The site on this HTH cro/C1-type domain-containing protein poses a problem of mixed chemistry. Aliphatic and aromatic side chains share the surface with arginines, a lysine and aspartates, so a binder has to cover nonpolar groups without stranding charged ones away from water or a partner. The candidate here is a helical minibinder of 68 residues.

Target sequence: MHDMQRRTIDDTPILRSSDNVFADLGLPDADKLKIKTALVVEIRKALRTLGLTQQAAAKRMGISQPKVSGMMRGDFSNLSERKLMDCLNRLGYDIEIKLHPTSAVQGHLTLTVA

Starting binder sequence: MIDYAKILRENFGLDQQMAVVAVLLRRMGQSPDPNSPEIQQSMKSLRVLKKELDKKNAERAAALGLNQ

A model of the two together, with the target as the first chain:
């Protein structure tokens, strides 16, 4: 079996466009999980850049340390997309949401870091 | 058959791979049929990848003078 050469080659997060591995596995809420995971990726990168311990990260993000630890283990069911965006704001990100009309049957949601 | 570990290794950076592997391993244990050969095979390859990523992350931290 051979994958196509066109798999996500841009430096964008794994949750851009071409495949949703969560959907491939039949996970519930795969689209929401894709977006939350993309937000968590950026949180992980920001915490590494800032050199924060999980305890310091919790204080900076305004969530409990168990929620930070859970996030690192792939458990963020108790953190909404809105809350994850707030965490990024507190870590020094501005977030812009831009809408583009789609020519497809249904629009899609992606996360791109500038 | 989809080899998720290969896809992650070839297409994503360290932080992306670590986040996705953590989610996949947690959620595969919660699938309707977690003992299926496909799920178990995927989990095995993802656990191997997780060990590689933990090592790479530790090496990155050491190279930067960080203990994370």
């Amino acid at each position: 079996m051979h994958d196509m050469q066109r798999r996500t080659i841009d430096d964008t997060p794994i949750l851009r466009s071409s495949d949703n591995v969560f959907a491939d596995l039949g996970l519930p809420d795969a689209d929401k999980l894709k977006i939350k995971t993309a937000l968590v990726v950026e949180i992980r990168k920001a915490l590494r850049t800032l050199g924060l311990t999980q305890q310091a990260a919790a204080k900076r993000m305004g969530i409990s340390q168990p929620k930070v630890s859970g996030m690192m283990r792939g458990d963020f069911s108790n953190l909404s997309e809105r809350k994850l965006m707030d965490c990024l704001n507190r870590l020094g990100y501005d977030i812009e949401i831009k809408l583009h009309p789609t020519s497809a049957v249904q629009g899609h949601l992606t996360l791109t870091v500038a | 058959m989809i080899d998720y570990a290969k896809i992650l290794r070839e297409n994503f950076g360290l932080d992306q791979q670590m986040a996705v592997v953590a989610v996949l391993l947690r959620r595969m244990g919660q699938s309707p049929d977690p003992n299926s050969p496909e799920i178990q095979q995927s989990m095995k390859s993802l656990r191997v990848l997780k060990k590689e990523l933990d090592k790479k992350n530790a090496e990155r931290a050491a190279a930067l003078g960080l203990n994370q």

Every structure and every change in binding described here is a computed prediction, not a measurement. Each step makes one swap in the binder and is compared with the running best, which is initially the starting design.

## Step 1: Leu8Ala

Leu8Ala, in the binder's first helix, leaves predicted affinity about the same. Neither the leucine nor the alanine keeps up a contact with the target, so trimming the side chain removes no direct interaction, although the binder settles in a different pose. The swap is not kept.

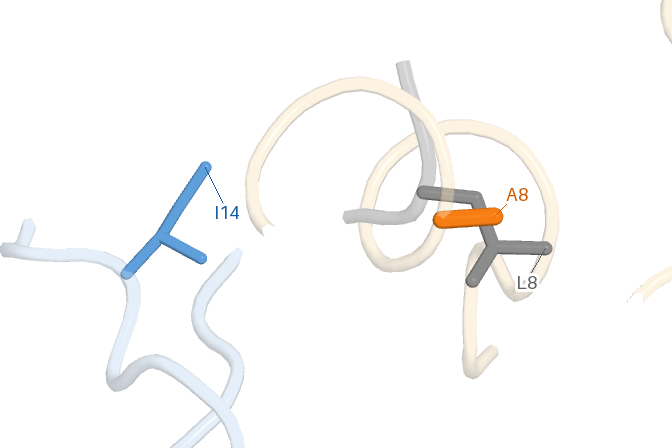
Leu8Ala near target Ile14, with the old side chain in gray, the new one in orange and the target residue in blue. The close-ups each come from a single predicted structure, whose polar contacts are dashed; the text goes by what most predictions agree on, which may be fewer bonds.

## Step 2: Val23His

With Val23His, in the second helix, the design is predicted to bind worse. The valine sits against target Phe22, Leu33, Gly74 and Phe76, a largely nonpolar setting that suits a compact aliphatic group. The histidine variant cannot be placed reliably on the target, plausibly because its ring is both larger and more polar than this spot accepts. Valine stays.

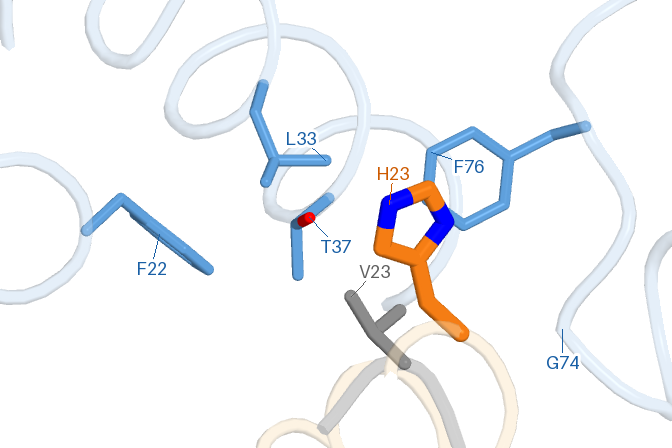
Val23His among target Phe22, Leu33, Thr37, Gly74 and Phe76.

## Step 3: Leu24Asn

Leu24Asn, at the next position along the second helix, brings a large predicted loss. The leucine lies against target Phe22 and Leu25, whereas the asparagine variant has no well-defined binding mode. The two side chains branch in a similar way, which points to polarity as the likely cause: an amide must shed water to lie here, and those target side chains offer no hydrogen bonds in return. The swap is dropped.

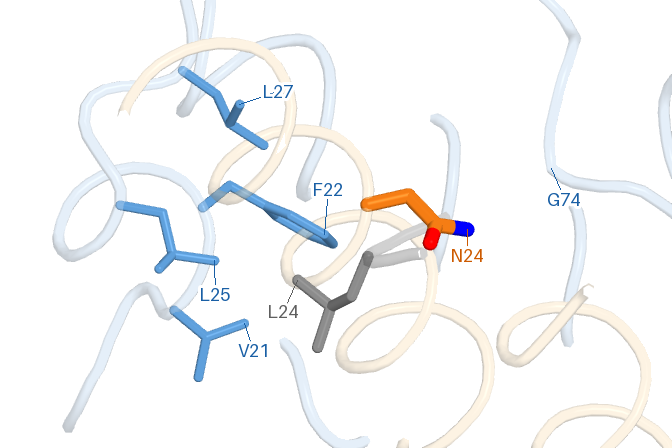
Leu24Asn overlaid on the earlier design's pose, with target Val21, Phe22, Leu25, Leu27 and Gly74.

## Step 4: Ala22Ile

Predicted affinity decreases with Ala22Ile. The alanine, also in the second helix, rests its methyl group on target Arg73, and with isoleucine there the arrangement of the complex becomes uncertain. The helix may approach the target too closely at this point to leave room for a branched side chain. Alanine is retained.

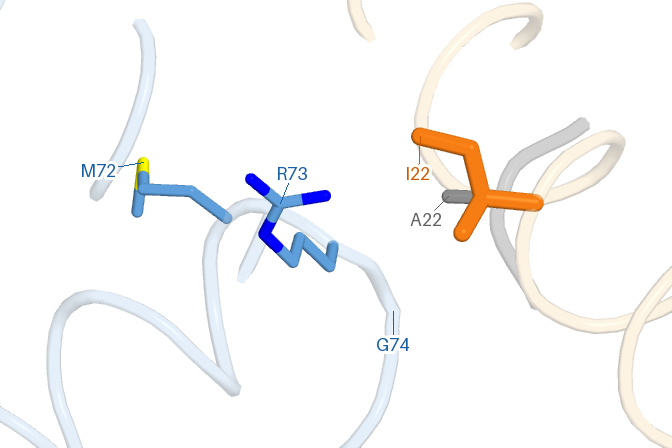
Ala22Ile beside target Met72, Arg73 and Gly74.

## Step 5: Ala19Arg

Ala19Arg is predicted to weaken binding greatly. From the second helix, the alanine only grazes target Thr37, Val41 and Arg44, and the arginine variant yields no dependable model of the complex. A long cationic side chain would probably be unwelcome beside both the target's nonpolar Val41 and its positively charged Arg44. The starting design remains the running best.

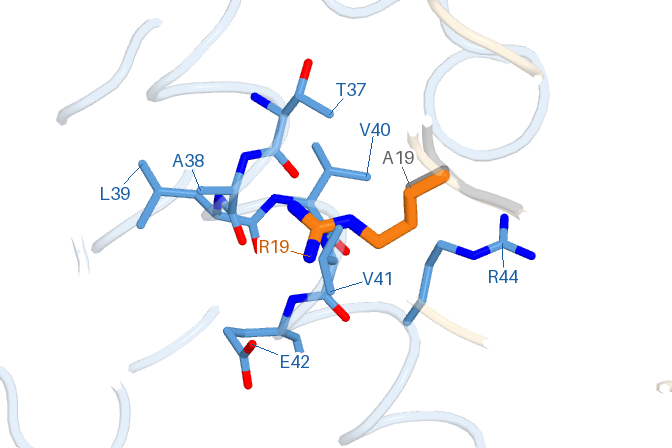
Ala19Arg superimposed on the earlier design's pose, with nearby target residues including Thr37, Val40, Val41 and Arg44.

## Step 6: Val20Lys

The predicted effect of Val20Lys is strongly negative. This second-helix valine makes only glancing contact with target Val21 and Thr37, yet with lysine the binder's position is left unresolved. Losing such light contacts seems too little to account for the result, and the cost more likely comes from bringing a long, charged side chain into a sheltered part of the interface. The swap is discarded.

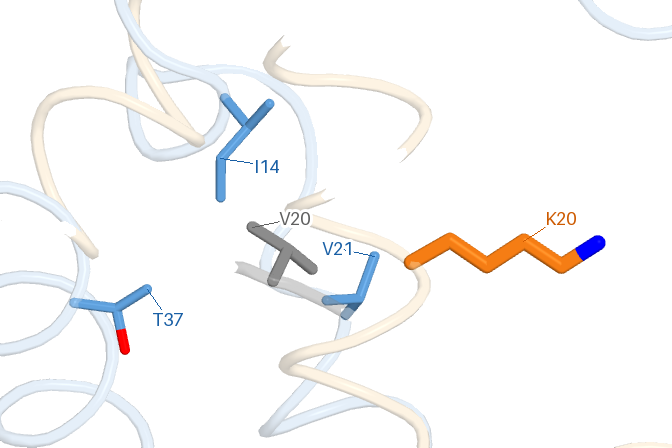
Val20Lys overlaid on the earlier design's pose, with target Ile14, Val21 and Thr37.

## Step 7: Arg60Tyr

Arg60Tyr, in the third helix, makes no appreciable difference to predicted binding. The arginine leans on target Arg48, which puts like charges close together. Tyrosine keeps that contact without the repulsion, reaches target Met72 and forms a hydrogen bond to the backbone of target Arg44. The pose moves, and binder Arg27 gains a salt bridge to target Asp29. These changes look favorable, and the contacts do not explain why they bring no benefit. The swap is not carried forward.

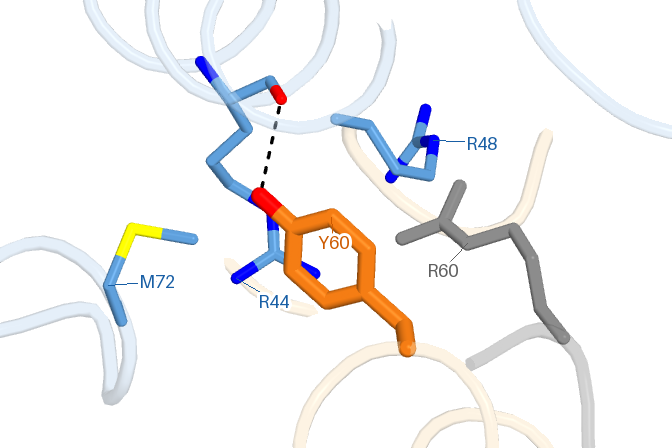
Arg60Tyr with target Arg44, Arg48 and Met72, the old binder superimposed on the new pose.

## Step 8: Ala19Ile

Ala19Ile produces a large predicted gain. Where alanine scarcely reaches target Thr37, Val41 and Arg44, isoleucine fits against target Val40, Val41, Arg44 and Met72. The binder repositions, and its Asp15 now also lies against target Arg44. The likely explanation is that the branched hydrocarbon fills space that alanine leaves empty, burying the target's valines, its methionine and the aliphatic stem of its arginine. Given the result with arginine at this position, added size appears to help only with suitable chemistry. This variant becomes the running best.

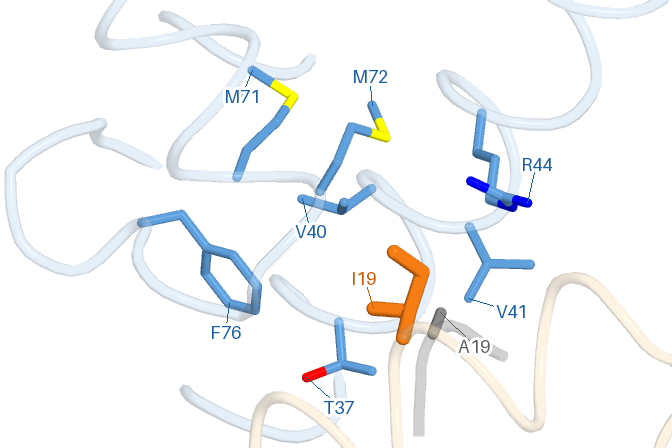
Ala19Ile amid target residues including Val40, Val41, Arg44 and Met72.

## Step 9: Asp15Trp

Predicted affinity decreases sharply with Asp15Trp. In the running best, this aspartate near the start of the second helix forms salt bridges with target Arg44 and Arg48 and lies against target Arg44 and Lys45. No trustworthy placement emerges for the tryptophan variant. The swap removes a negative charge from a basic patch and also adds a bulky ring, and this step alone cannot separate the two effects. Aspartate stays.

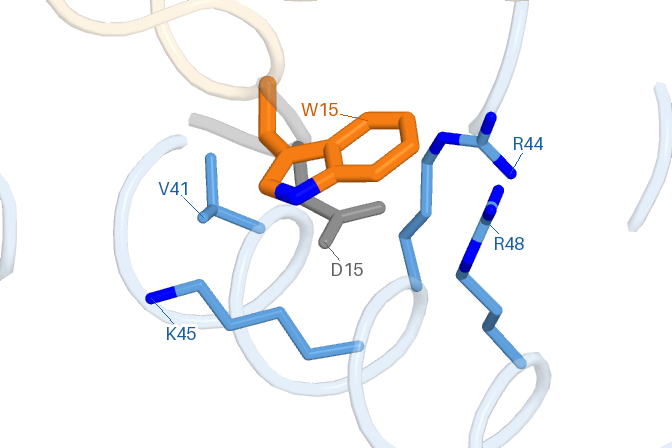
Asp15Trp facing target Val41, Arg44, Lys45 and Arg48.

## Step 10: Gln16Met

The predicted effect of Gln16Met, in the second helix, is roughly neutral. Methionine touches target Val41 just as glutamine does, and in an altered pose binder Ile19 additionally meets target Thr37 and Phe76. Both side chains are flexible and of similar length, which suggests that the amide itself is dispensable. The running best keeps its glutamine.

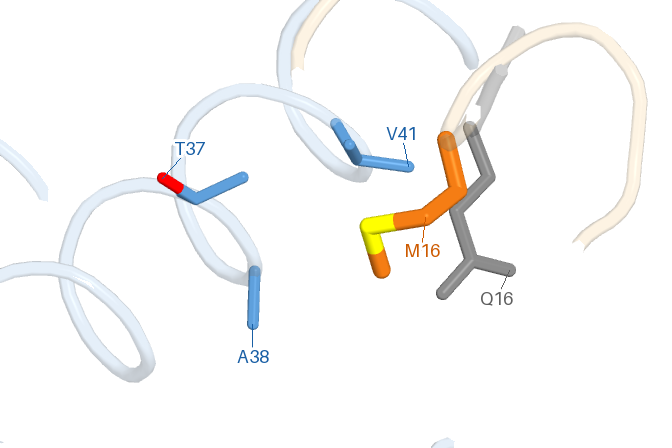
Gln16Met next to target Thr37, Ala38 and Val41.

## Step 11: Arg27Val

The Arg27Val variant is predicted to bind about as well as the running best. Near the end of the second helix, the arginine contacts target Leu27 and Leu33, while the shorter valine reaches only Leu27. Binder Val20 also loses touch with target Phe22, as does binder Leu24 with target Leu25. The position seems tolerant, though the contacts do not show why these losses cost so little. The swap is not adopted.

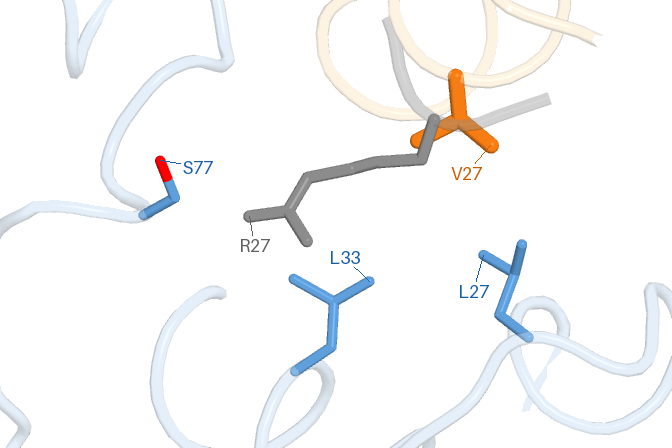
Arg27Val with target Leu27, Leu33 and Ser77.

## Step 12: Ile19Asn

With Ile19Asn, the design is predicted to bind far worse. The isoleucine is lodged against target Val40, Val41, Arg44 and Met72, and its replacement leaves the docking of the binder in doubt. Asparagine is shorter and polar, so it would probably fill this space less well and pay to bury its amide. Together with the alanine and arginine variants, this suggests a need for nonpolar bulk. Isoleucine is retained.

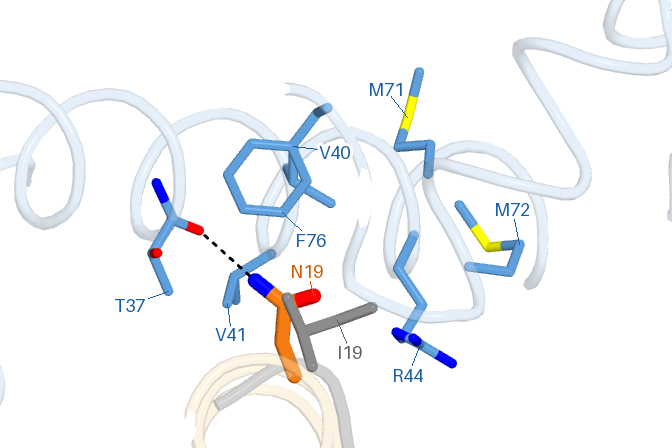
Ile19Asn surrounded by target residues including Val40, Val41, Arg44 and Met72.

## Step 13: Asp15Leu

A large predicted loss follows from Asp15Leu. Leucine cannot reproduce the aspartate's salt bridges to target Arg44 and Arg48, and the variant finds no convincing seat on the target. Because leucine is much closer to aspartate in shape than tryptophan is, the missing charge now looks a likelier cause than crowding. The swap is dropped.

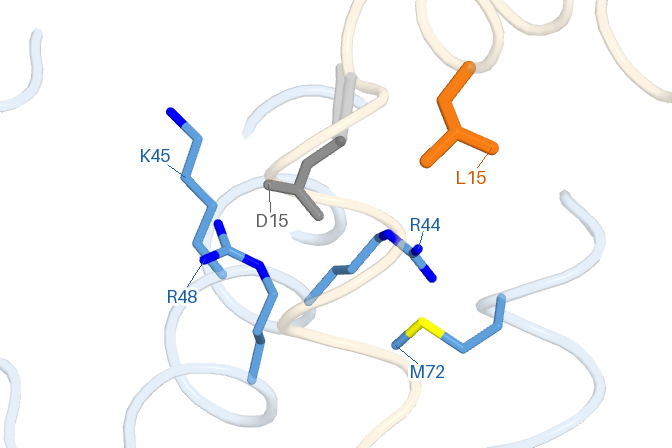
Asp15Leu superimposed on the earlier design's pose, with target Arg44, Lys45, Arg48 and Met72.

## Step 14: Gln16Leu

Gln16Leu has a strongly negative predicted effect. Glutamine rests on target Val41, seemingly a good partner for leucine, yet the leucine variant cannot be positioned with any certainty. The contacts do not explain this, and neither does loss of the amide, since methionine is tolerated. One possibility is that leucine, which branches nearer the backbone, cannot follow the path taken by the slimmer glutamine and methionine. Glutamine stays.

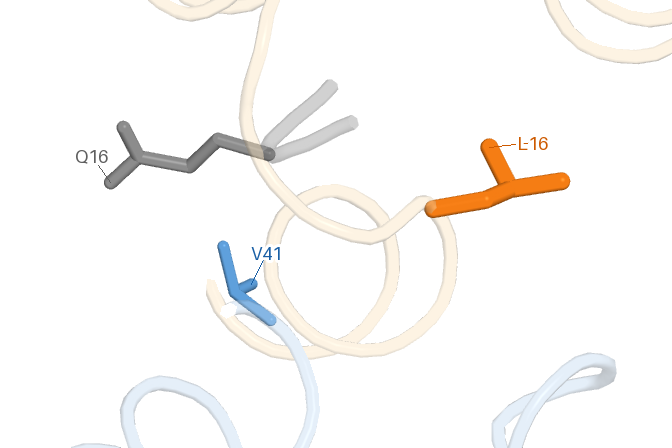
Gln16Leu overlaid on the earlier design's pose, beside target Val41.

## Step 15: Asp15Ala

Asp15Ala is predicted to weaken binding severely. It removes the carboxylate that pairs with target Arg44 and Arg48, and the resulting complex is poorly defined. Alanine is too small to crowd the site, so with large, medium and small uncharged replacements all faring badly, the negative charge is most probably what matters. The running best is unchanged.

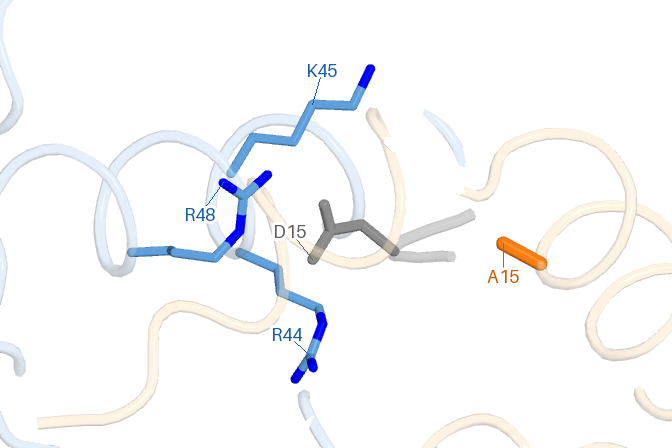
Asp15Ala placed on the earlier design's pose, with target Arg44, Lys45 and Arg48.

## Step 16: Val20Ile

Predicted affinity increases with Val20Ile. In the running best the valine lies against target Phe22, and isoleucine keeps that partner. Elsewhere, binder Ile19 picks up target Thr37 and binder Leu64 meets target Arg48, while binder Arg27 parts from target Leu33. The extra methylene may give a closer fit to the aromatic ring while preserving the nonpolar character that lysine lacks, though the adjustments elsewhere could also contribute. The swap joins Ala19Ile in the running best.

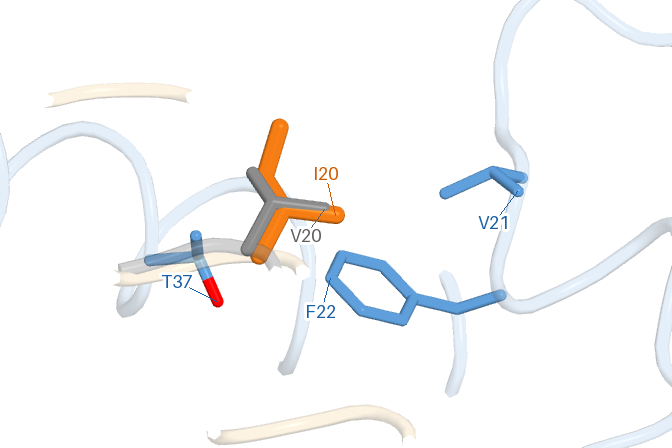
Val20Ile alongside target Val21, Phe22 and Thr37.

## Step 17: Ser31Met

Ser31Met, in the loop after the second helix, is predicted to strengthen binding. Serine makes a hydrogen bond to the backbone of target Leu25, and methionine trades this for nonpolar contact with the same residue. Binder Tyr4 now hydrogen bonds to that residue's backbone, binder Ile2 takes over from Tyr4 against target Asp24, and binder Arg27 forms a salt bridge with target Asp29. Contacts lapse between binder Leu24 and target Leu25, and between binder Gln30 and target Pro28. The benefit plausibly comes from covering the target leucine while its backbone still has a polar partner, perhaps helped by the new ion pair. The swap is kept.

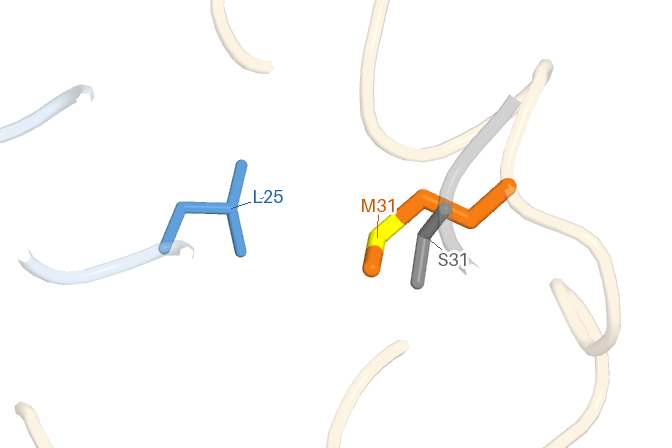
Ser31Met at target Leu25, with the old binder superimposed on the new pose.

## The resulting design

The best design overall carries Ala19Ile, Val20Ile and Ser31Met. It is predicted to bind far better than the starting design, and its interface is modelled with confidence.

Final binder sequence: MIDYAKILRENFGLDQQMIIVAVLLRRMGQMPDPNSPEIQQSMKSLRVLKKELDKKNAERAAALGLNQ

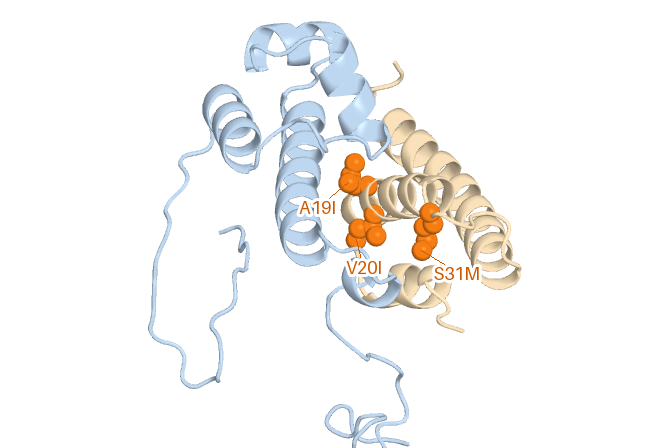
The whole final complex, with the target in pale blue, the binder in pale orange and the side chains changed by Ala19Ile, Val20Ile and Ser31Met as orange spheres.

## What the predictions favor

The binder's second helix carries most of the interface, and the predictions favor aliphatic side chains along it, each sized to its setting. Binder position 19 does best with isoleucine against target Val40, Val41, Arg44 and Met72, and position 20 with isoleucine against target Phe22. Binder Val23 and Leu24 gather around that same phenylalanine, while position 22 fares better as a small alanine beside target Arg73. In the following loop, methionine is preferred to serine at binder position 31, where it covers target Leu25.

Alongside this nonpolar face, the predictions favor a negative charge at binder position 15, where aspartate pairs with target Arg44 and Arg48. Binder Arg26 pairs with target Asp75, although no swap tests its importance. There is more latitude at binder positions 27 and 60, which accept valine and tyrosine respectively, and position 16 accepts either glutamine or methionine.

The changes to avoid, as predicted, are polar or charged side chains at binder positions 19, 20, 23 and 24, branched bulk at position 22, leucine at position 16 and removal of the negative charge at position 15.